# Fitting a helical minibinder to a CheX-like domain

A surface that mixes methionines and aromatic rings with acidic side chains poses a chemical problem: a partner has to cover the greasy parts without stranding charged or polar groups away from water. Such a site, formed by helices and a loop, lies on our target, a chemotaxis phosphatase CheX-like domain-containing protein from Bacillales. All structures and outcomes here are computed rather than measured, so real binding may differ.

Target sequence: MSTSKVISNLLNGMIHSINKVVPVSIQHSRPSMITVPYQQDQIAVLIGMTGELKGNILLDGDKQHFSSLGESMYGMYLEDDMLISFIGEVGNMIAGNLTTYISSEGVEMDITPPSVMTGETTLHNFKQAIHLPFEAAGIGQFSILVSIQQ

Starting binder: SKKYEKAARLKREFVATHDELQKLKAAEKAAKGSESYKEISAKAKKKSDEAKRILKQYAQAMVVWMNS

Predicted starting complex, target first:
């Protein structure tokens, strides 16, 4: 599969996955390729990709936006370590649906356990990533990023 | 469907378990400095771990349902 087909499949898979997981309307901005280190401001979840497609998936957003998302999905306001557990599981749900989408295109991949990061972080090895900013109606803005090692 | 019903049951179980956890956290706060604090705090910890397990099980069931 060509590099442009891989990128197109990842983009389509990301859009498919967030629409499946997030229970409200999604408006996404124009996707872009990141060429500099990525800076995240409050909370992100990082999941590794292994198998035929190696790389990383990142979901980044404000704490308040994650809390609102949790309320929408679980029916209640989540705080502290329960919010952190929720953020890890949202990452797993998005990555899991992405894996299923990519597998249907004939590429085998698996995901690693999520790592939830709090505080400001600069990801120096997250270059050449597809960046998809999105707005979840009534909830807030997030970013999903996918980088591949090829 | 059977997969949808599993996910729906787990969501309801999570809500109930999380509600019980909030009651235990309130009781724990009220018991601070008393003889019963350690017992209530242990119950809250156990309920918290249970809630996290159910939260994970619900997420897993949702992925299975989404892809059925």
């Amino acid at each position: 599969m060509s590099t442009s087909k891989v990128i197109s499949n990842l983009l389509n898979g990301m859009i498919h996955s967030i629409n499946k997981v997030v229970p409200v309307s999604i408006q996404h901005s124009r996707p872009s390729m990141i060429t500099v280190p990525y800076q995240q401001d409050q909370i992100a979840v990082l999941i590794g990709m292994t198998g035929e497609l190696k790389g990383n998936i990142l979901l980044d957003g404000d704490k308040q936006h994650f809390s609102s998302l949790g309320e929408s999905m679980y029916g209640m306001y989540l705080e502290d370590d329960m919010l952190i557990s929720f953020i890890g599981e949202v990452g797993n749900m998005i990555a899991g649906n992405l894996t299923t989408y990519i597998s249907s295109e004939g590429v085998e991949m698996d995901i690693t356990p999520p790592s939830v990061m709090t505080g400001e972080t600069t990801l120096h090895n997250f270059k050449q990533a597809i960046h998809l900013p999105f707005e979840a109606a009534g909830i807030g803005q997030f970013s999903i990023l996918v980088s591949i090692q090829q | 469907s059977k997969k949808y019903e599993k996910a729906a049951r787990l969501k309801r179980e999570f809500v109930a378990t999380h509600d019980e956890l909030q009651k235990l956290k309130a009781a724990e706060k009220a018991a601070k400095g008393s003889e019963s604090y350690k017992e209530i705090s242990a119950k809250a910890k156990k309920k918290s771990d249970e809630a996290k397990r159910i939260l994970k099980q619900y997420a897993q069931a949702m992925v299975v349902w989404m892809n059925s």

Replacements are always in the binder. Each design is built from and compared with the working design, meaning the best one so far.

## 1. F14Y

Binder F14, on the first helix, nestles among target Y74, M76, L78 and M82. Replacing it with tyrosine is predicted to be very harmful.

The variant cannot be placed reliably on the target, so its contacts are unknown. The added hydroxyl probably enters a nonpolar space where it sheds water without finding a partner. F14 stays.

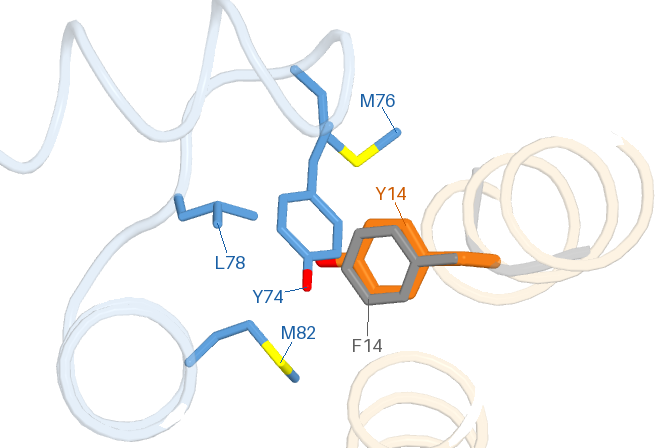
F14Y laid onto the earlier pose, with the old side chain in gray, the new one in orange and target Y74, M76, L78 and M82 in blue. These views use one predicted model apiece and draw its polar contacts as dashes; only those that persist from model to model count as bonds in the text.

## 2. K11L

Binder K11, a turn earlier, lies against target Y74. With leucine here, predicted affinity is lower.

Leucine still touches the ring, but the salt bridge from binder K56 to target E89 disappears. That loss may contribute, although the contacts do not show how it follows from the replacement. K11 is retained.

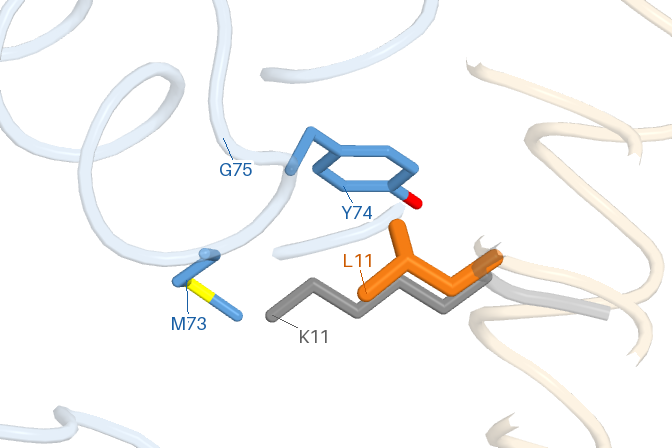
K11L beside target M73, Y74 and G75.

## 3. D19K and M66Q

Binder D19 only grazes target M76. M66, near the end of the second helix, rests on target K20 and V21, and its backbone hydrogen-bonds to that lysine. Together the replacements are predicted to be helpful, and both enter the working design.

K19 now lies against M76. Q66 gives up target V21 but keeps the K20 contacts, adding hydrogen bonds to the K20 backbone and to target N97. An amide can both donate and accept such bonds, which may suit this polar edge, though either replacement could be responsible.

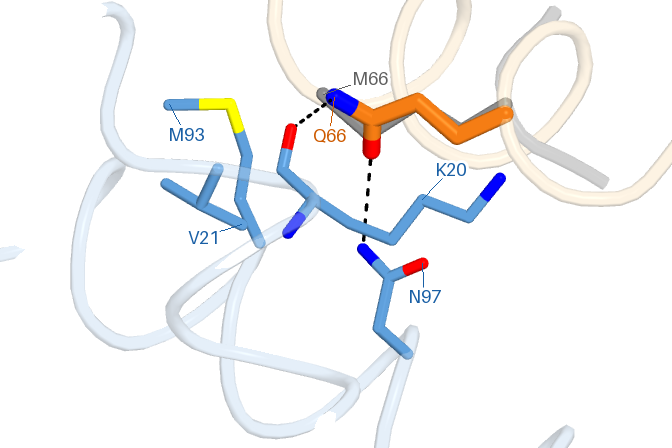
M66Q among target K20, V21, M93 and N97.

## 4. K11V and N67L

In the working design, K11 touches target Y74 and hydrogen-bonds to the backbone of target M73. Binder N67 bonds to target N97 and leans on T100. This design is expected to be a much weaker binder and is set aside.

V11 keeps only the Y74 contact, L67 finds no lasting partner, and binder Q66 loses its hydrogen bonds to target K20. Removing polar anchors at both positions is a plausible cause.

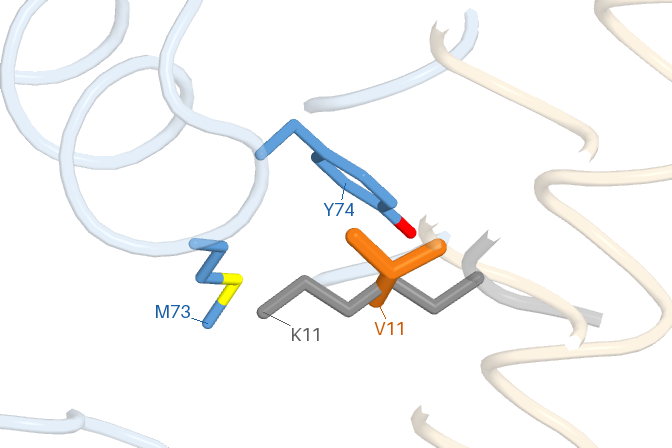
K11V next to target M73 and Y74.

## 5. V15I and Q22M

Both positions face the target loop from the first helix, where V15 touches target M76 and Q22 just reaches Y77. Predicted binding is essentially unchanged, and the working design stays as it is.

I15 spans target Y74 and M76, while M22 makes no persistent contact. Binder F14 gains M76, but K19 loses it and H18 leaves target M82, so gains and losses may cancel.

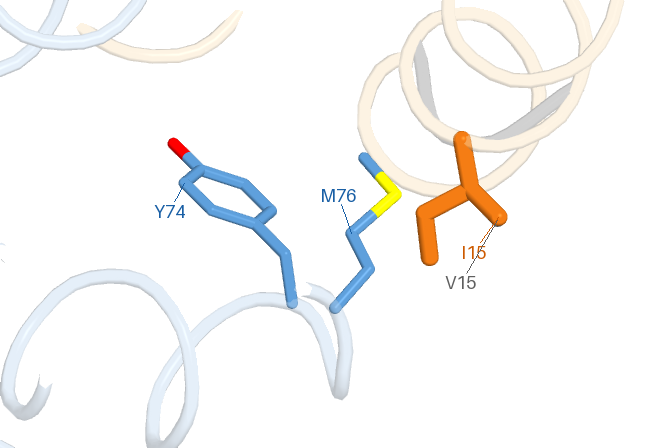
V15I with target Y74 and M76.

## 6. F14L and K52R

Binder F14 sits against target Y74, L78 and M82. On the second helix, K52 runs along target D81, M82 and S85, forming a salt bridge with D81. The pair is predicted to destabilize the complex severely and is dropped.

L14 touches Y74 and M76 but misses L78 and M82. R52 keeps its neighbors yet loses the salt bridge, so preserving a charge need not preserve an ion pair. Either loss could matter.

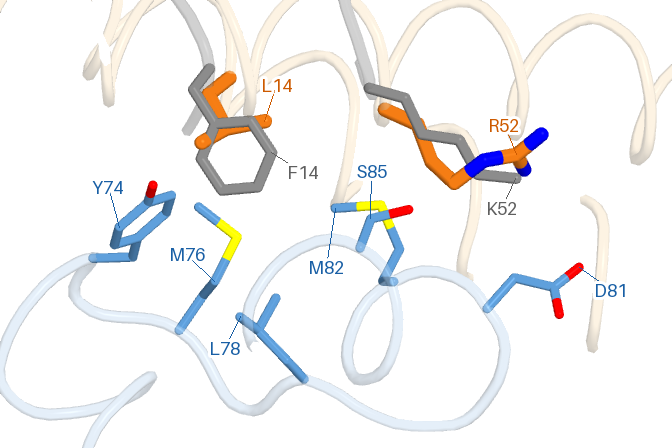
F14L and K52R with target Y74, M76, L78, D81, M82 and S85.

## 7. L21M and K52M

Binder L21 lies at the fringe of target M82, while K52 pairs with target D81. With methionine at both positions, predicted binding is reduced, and neither is kept.

M21 remains marginal. M52 covers target D81, M82 and S85 as lysine does, but has no charge for a salt bridge. That is the likelier cause, although L21M is not tested separately.

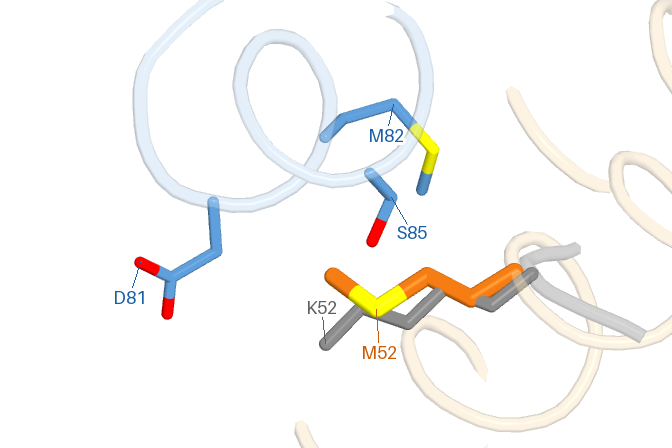
K52M alongside target D81, M82 and S85.

## 8. H18N

Binder H18, on the first helix, contacts target M76, L78 and M82. Asparagine gives higher predicted affinity and joins the working design.

N18 touches only M76, which binder K19 now leaves. Meanwhile, binder V15 reaches target Y74, and Q22 hydrogen-bonds to the backbone of target Y77. The smaller side chain may let its neighbors settle against the loop, so a residue's own contacts can be a poor guide to its worth.

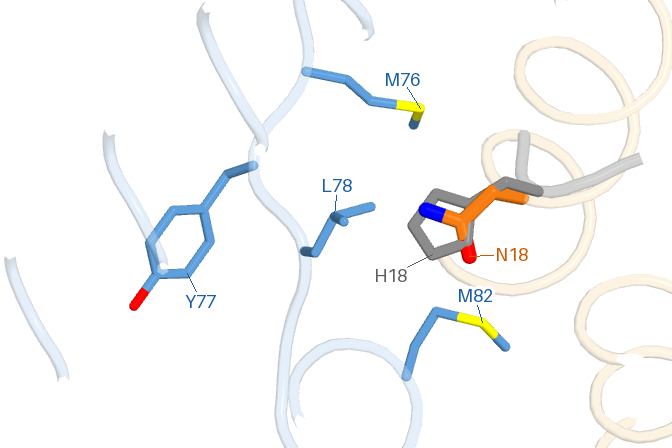
H18N facing target M76, Y77, L78 and M82.

## 9. K19D and Q22E

Binder K19 now only brushes target M76, and Q22 bonds to the backbone of target Y77. Making both acidic is predicted to be harmful, so the working design stands.

D19 stays peripheral. E22 loses the hydrogen bond and sits near target E79, and binder V15 slips off target Y74. Repulsion from the acidic loop is a reasonable explanation, with each replacement's share unknown.

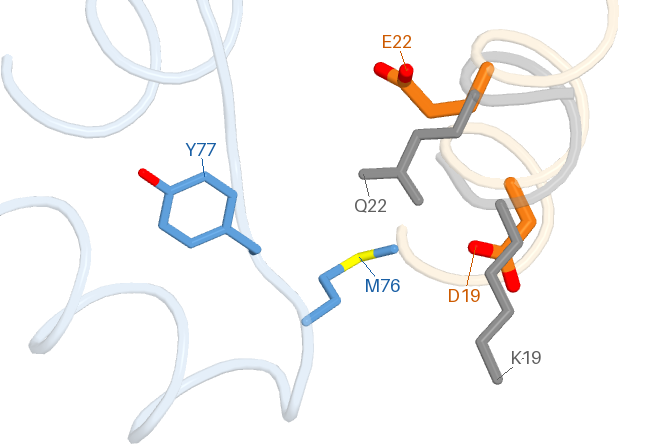
K19D and Q22E near target M76 and Y77.

## 10. N18R

Binder N18 touches just target M76. The arginine variant is expected to be a weaker binder and is not carried forward.

R18 adds contact with target M82 and bonds to the Y77 backbone, and binder L55 and Y58 gain hydrogen bonds too. However, binder K11 and Q22 lose their bonds to the target backbone, and V15 loses target Y74. The long side chain seems to displace interactions worth more than those it brings.

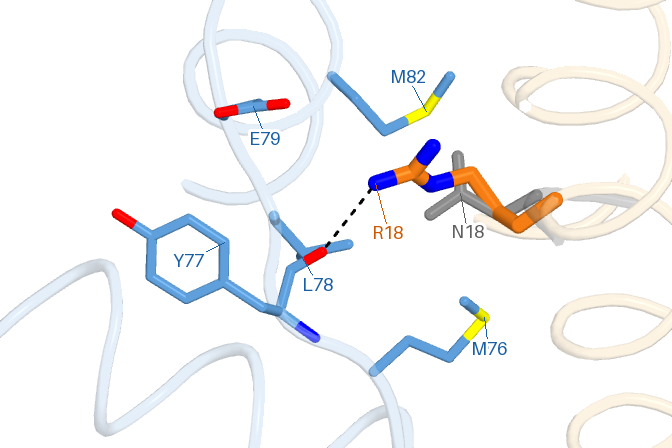
N18R with target M76, Y77, L78, E79 and M82.

## 11. S48T and L55V

On the second helix, S48 skims target D81 and M82, while L55 sits centrally against target Y74, S85, F86 and E89. Predicted binding is greatly reduced, and both replacements are discarded.

No trustworthy arrangement of the complex emerges. Valine may be too short to fill leucine's place, and both new residues branch at the beta carbon, which helices tend to disfavor.

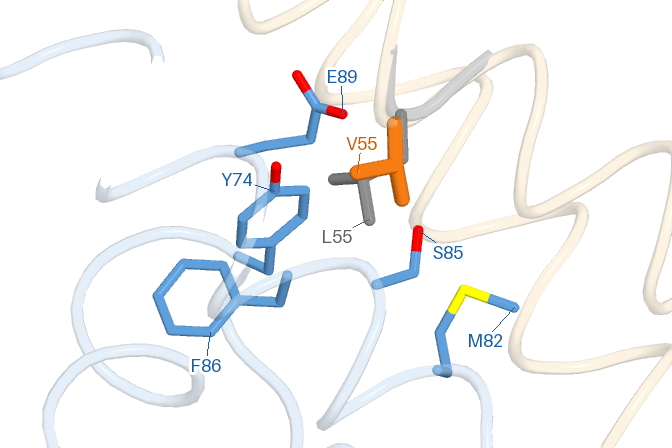
L55V with target Y74, M82, S85, F86 and E89.

## 12. K56V and Y58I

Binder K56 forms a salt bridge with target E89, and Y58 lies against target Y74. Predicted affinity is far lower with these replacements, so neither is adopted.

Each new residue touches the same partner, but the salt bridge is gone. So are the bonds from binder K11 and Q22 to the target backbone, and the contact of binder L55 with E89. Lost charge and added beta branching may together shift the fit.

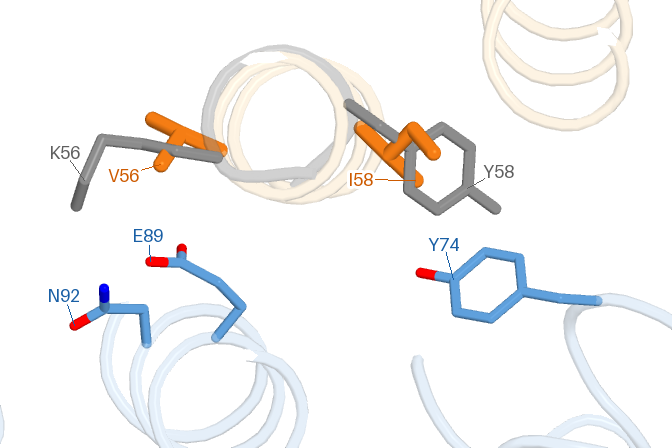
K56V and Y58I opposite target Y74, E89 and N92.

## 13. K52H and K56N

These binder lysines pair with target D81 and E89, respectively. Replacing both is predicted to destabilize the complex, and the lysines remain.

H52 touches target M82 and hydrogen-bonds to S85, while N56 hydrogen-bonds to E89. On this acidic stretch, such bonds apparently do not make up for the salt bridges.

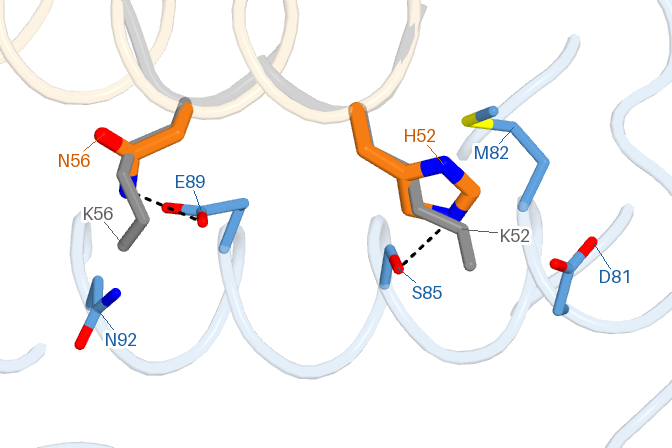
K52H and K56N across from target D81, M82, S85, E89 and N92.

## 14. K11H and F14V

Binder K11 bonds to the backbone of target M73 and touches Y74, while F14 covers target Y74, L78 and M82. The combination is predicted to be strongly harmful and is left behind.

H11 preserves the lysine's contacts, but V14 reaches only Y74, and binder K56 loses its salt bridge to target E89. An underfilled hydrophobic patch would fit the other results at position 14, though histidine may contribute.

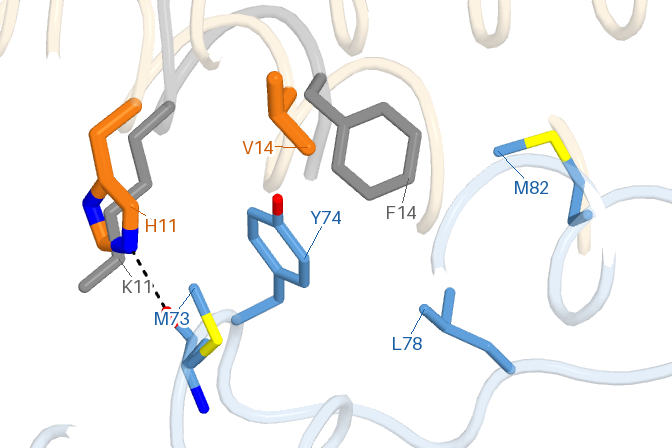
K11H and F14V with target M73, Y74, L78 and M82.

## 15. A59K

The methyl group of binder A59, on the second helix, tucks against target E89 and M93. With lysine, the design is expected to be a far weaker binder, so alanine stays.

The prediction settles on no dependable binding position. Despite the nearby negative charge, there is probably no room for a long side chain where the helices meet.

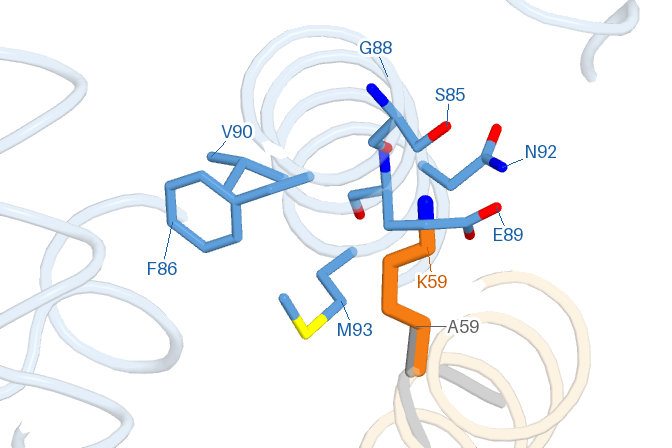
A59K laid onto the earlier pose, amid target S85, F86, G88, E89, V90, N92 and M93.

## 16. L21V and Y58E

Binder L21 scarcely reaches target M82, and Y58 rests on target Y74. Predicted binding is improved, and both replacements pass into the working design.

Binder V21 has no consistent target contact. E58 still lies against Y74 and now hydrogen-bonds to it, presumably through the tyrosine hydroxyl. This bond is a plausible source of the gain, but an indirect effect of L21V cannot be excluded.

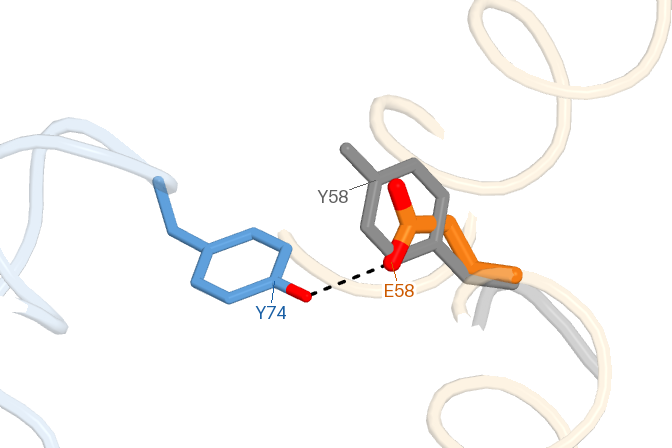
Y58E beside target Y74.

## 17. N18K

Binder N18 still contacts only target M76. Lysine lowers the predicted affinity, and asparagine is kept.

K18 extends to target M82, while binder Q22 loses its bond to target Y77 and binder K25 loses a salt bridge with target D81. Histidine, arginine and lysine all reach M82 and all fare worse than asparagine, suggesting that bulk here disturbs the neighboring contacts.

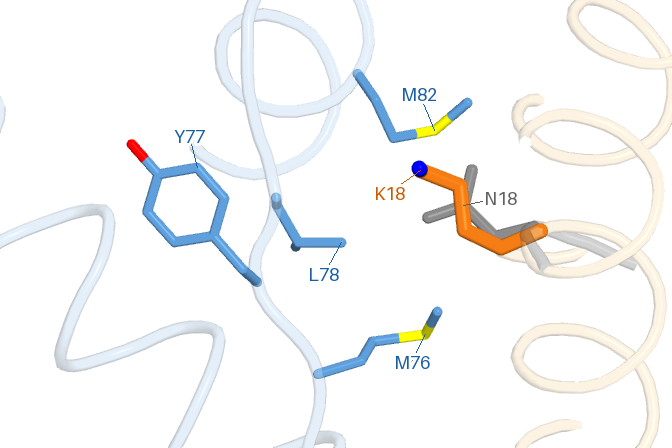
N18K facing target M76, Y77, L78 and M82.

## What this target wants from a binder

The best design overall is design 16, which carries H18N, D19K, L21V, Y58E and M66Q. It is expected to be a much stronger binder than the start, and its interface is modelled with confidence.

Its sequence: SKKYEKAARLKREFVATNKEVQKLKAAEKAAKGSESYKEISAKAKKKSDEAKRILKQEAQAMVVWQNS

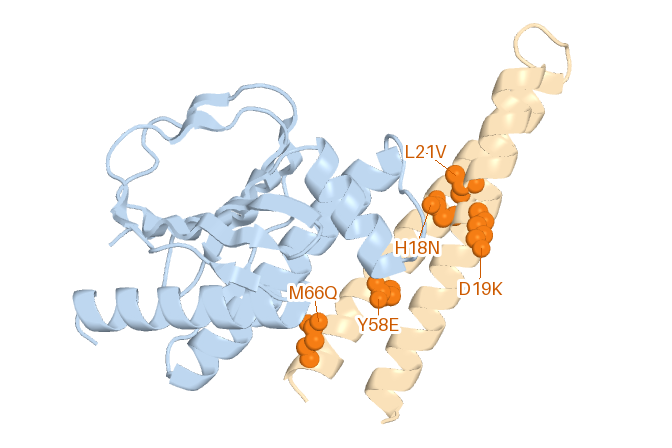
The whole final complex, with the target in pale blue, the binder in pale orange and side chains that differ from the start as orange spheres.

The predictions favor a closely fitted nonpolar center: phenylalanine at binder position 14 against target Y74, L78 and M82, leucine at 55 against target Y74 and F86, and a small alanine at 59 beside target M93. Single replacements support this at 14 and 59, whereas the case for 55 rests on a paired change.

Around that center, they favor well-placed polar groups. Binder lysines 52 and 56 pair with target D81 and E89, and binder K11 and Q22 bond to the target backbone. Glutamate at 58 partners target Y74, amides at 66 and 67 meet target N97, and a compact asparagine suits position 18. Apart from 11 and 18, these preferences are inferred from combined replacements.

The predictions argue against adding a hydroxyl or losing the ring at 14, long side chains at 18 or 59, acidic residues at 19 and 22 together, and trading the lysine salt bridges for uncharged contacts.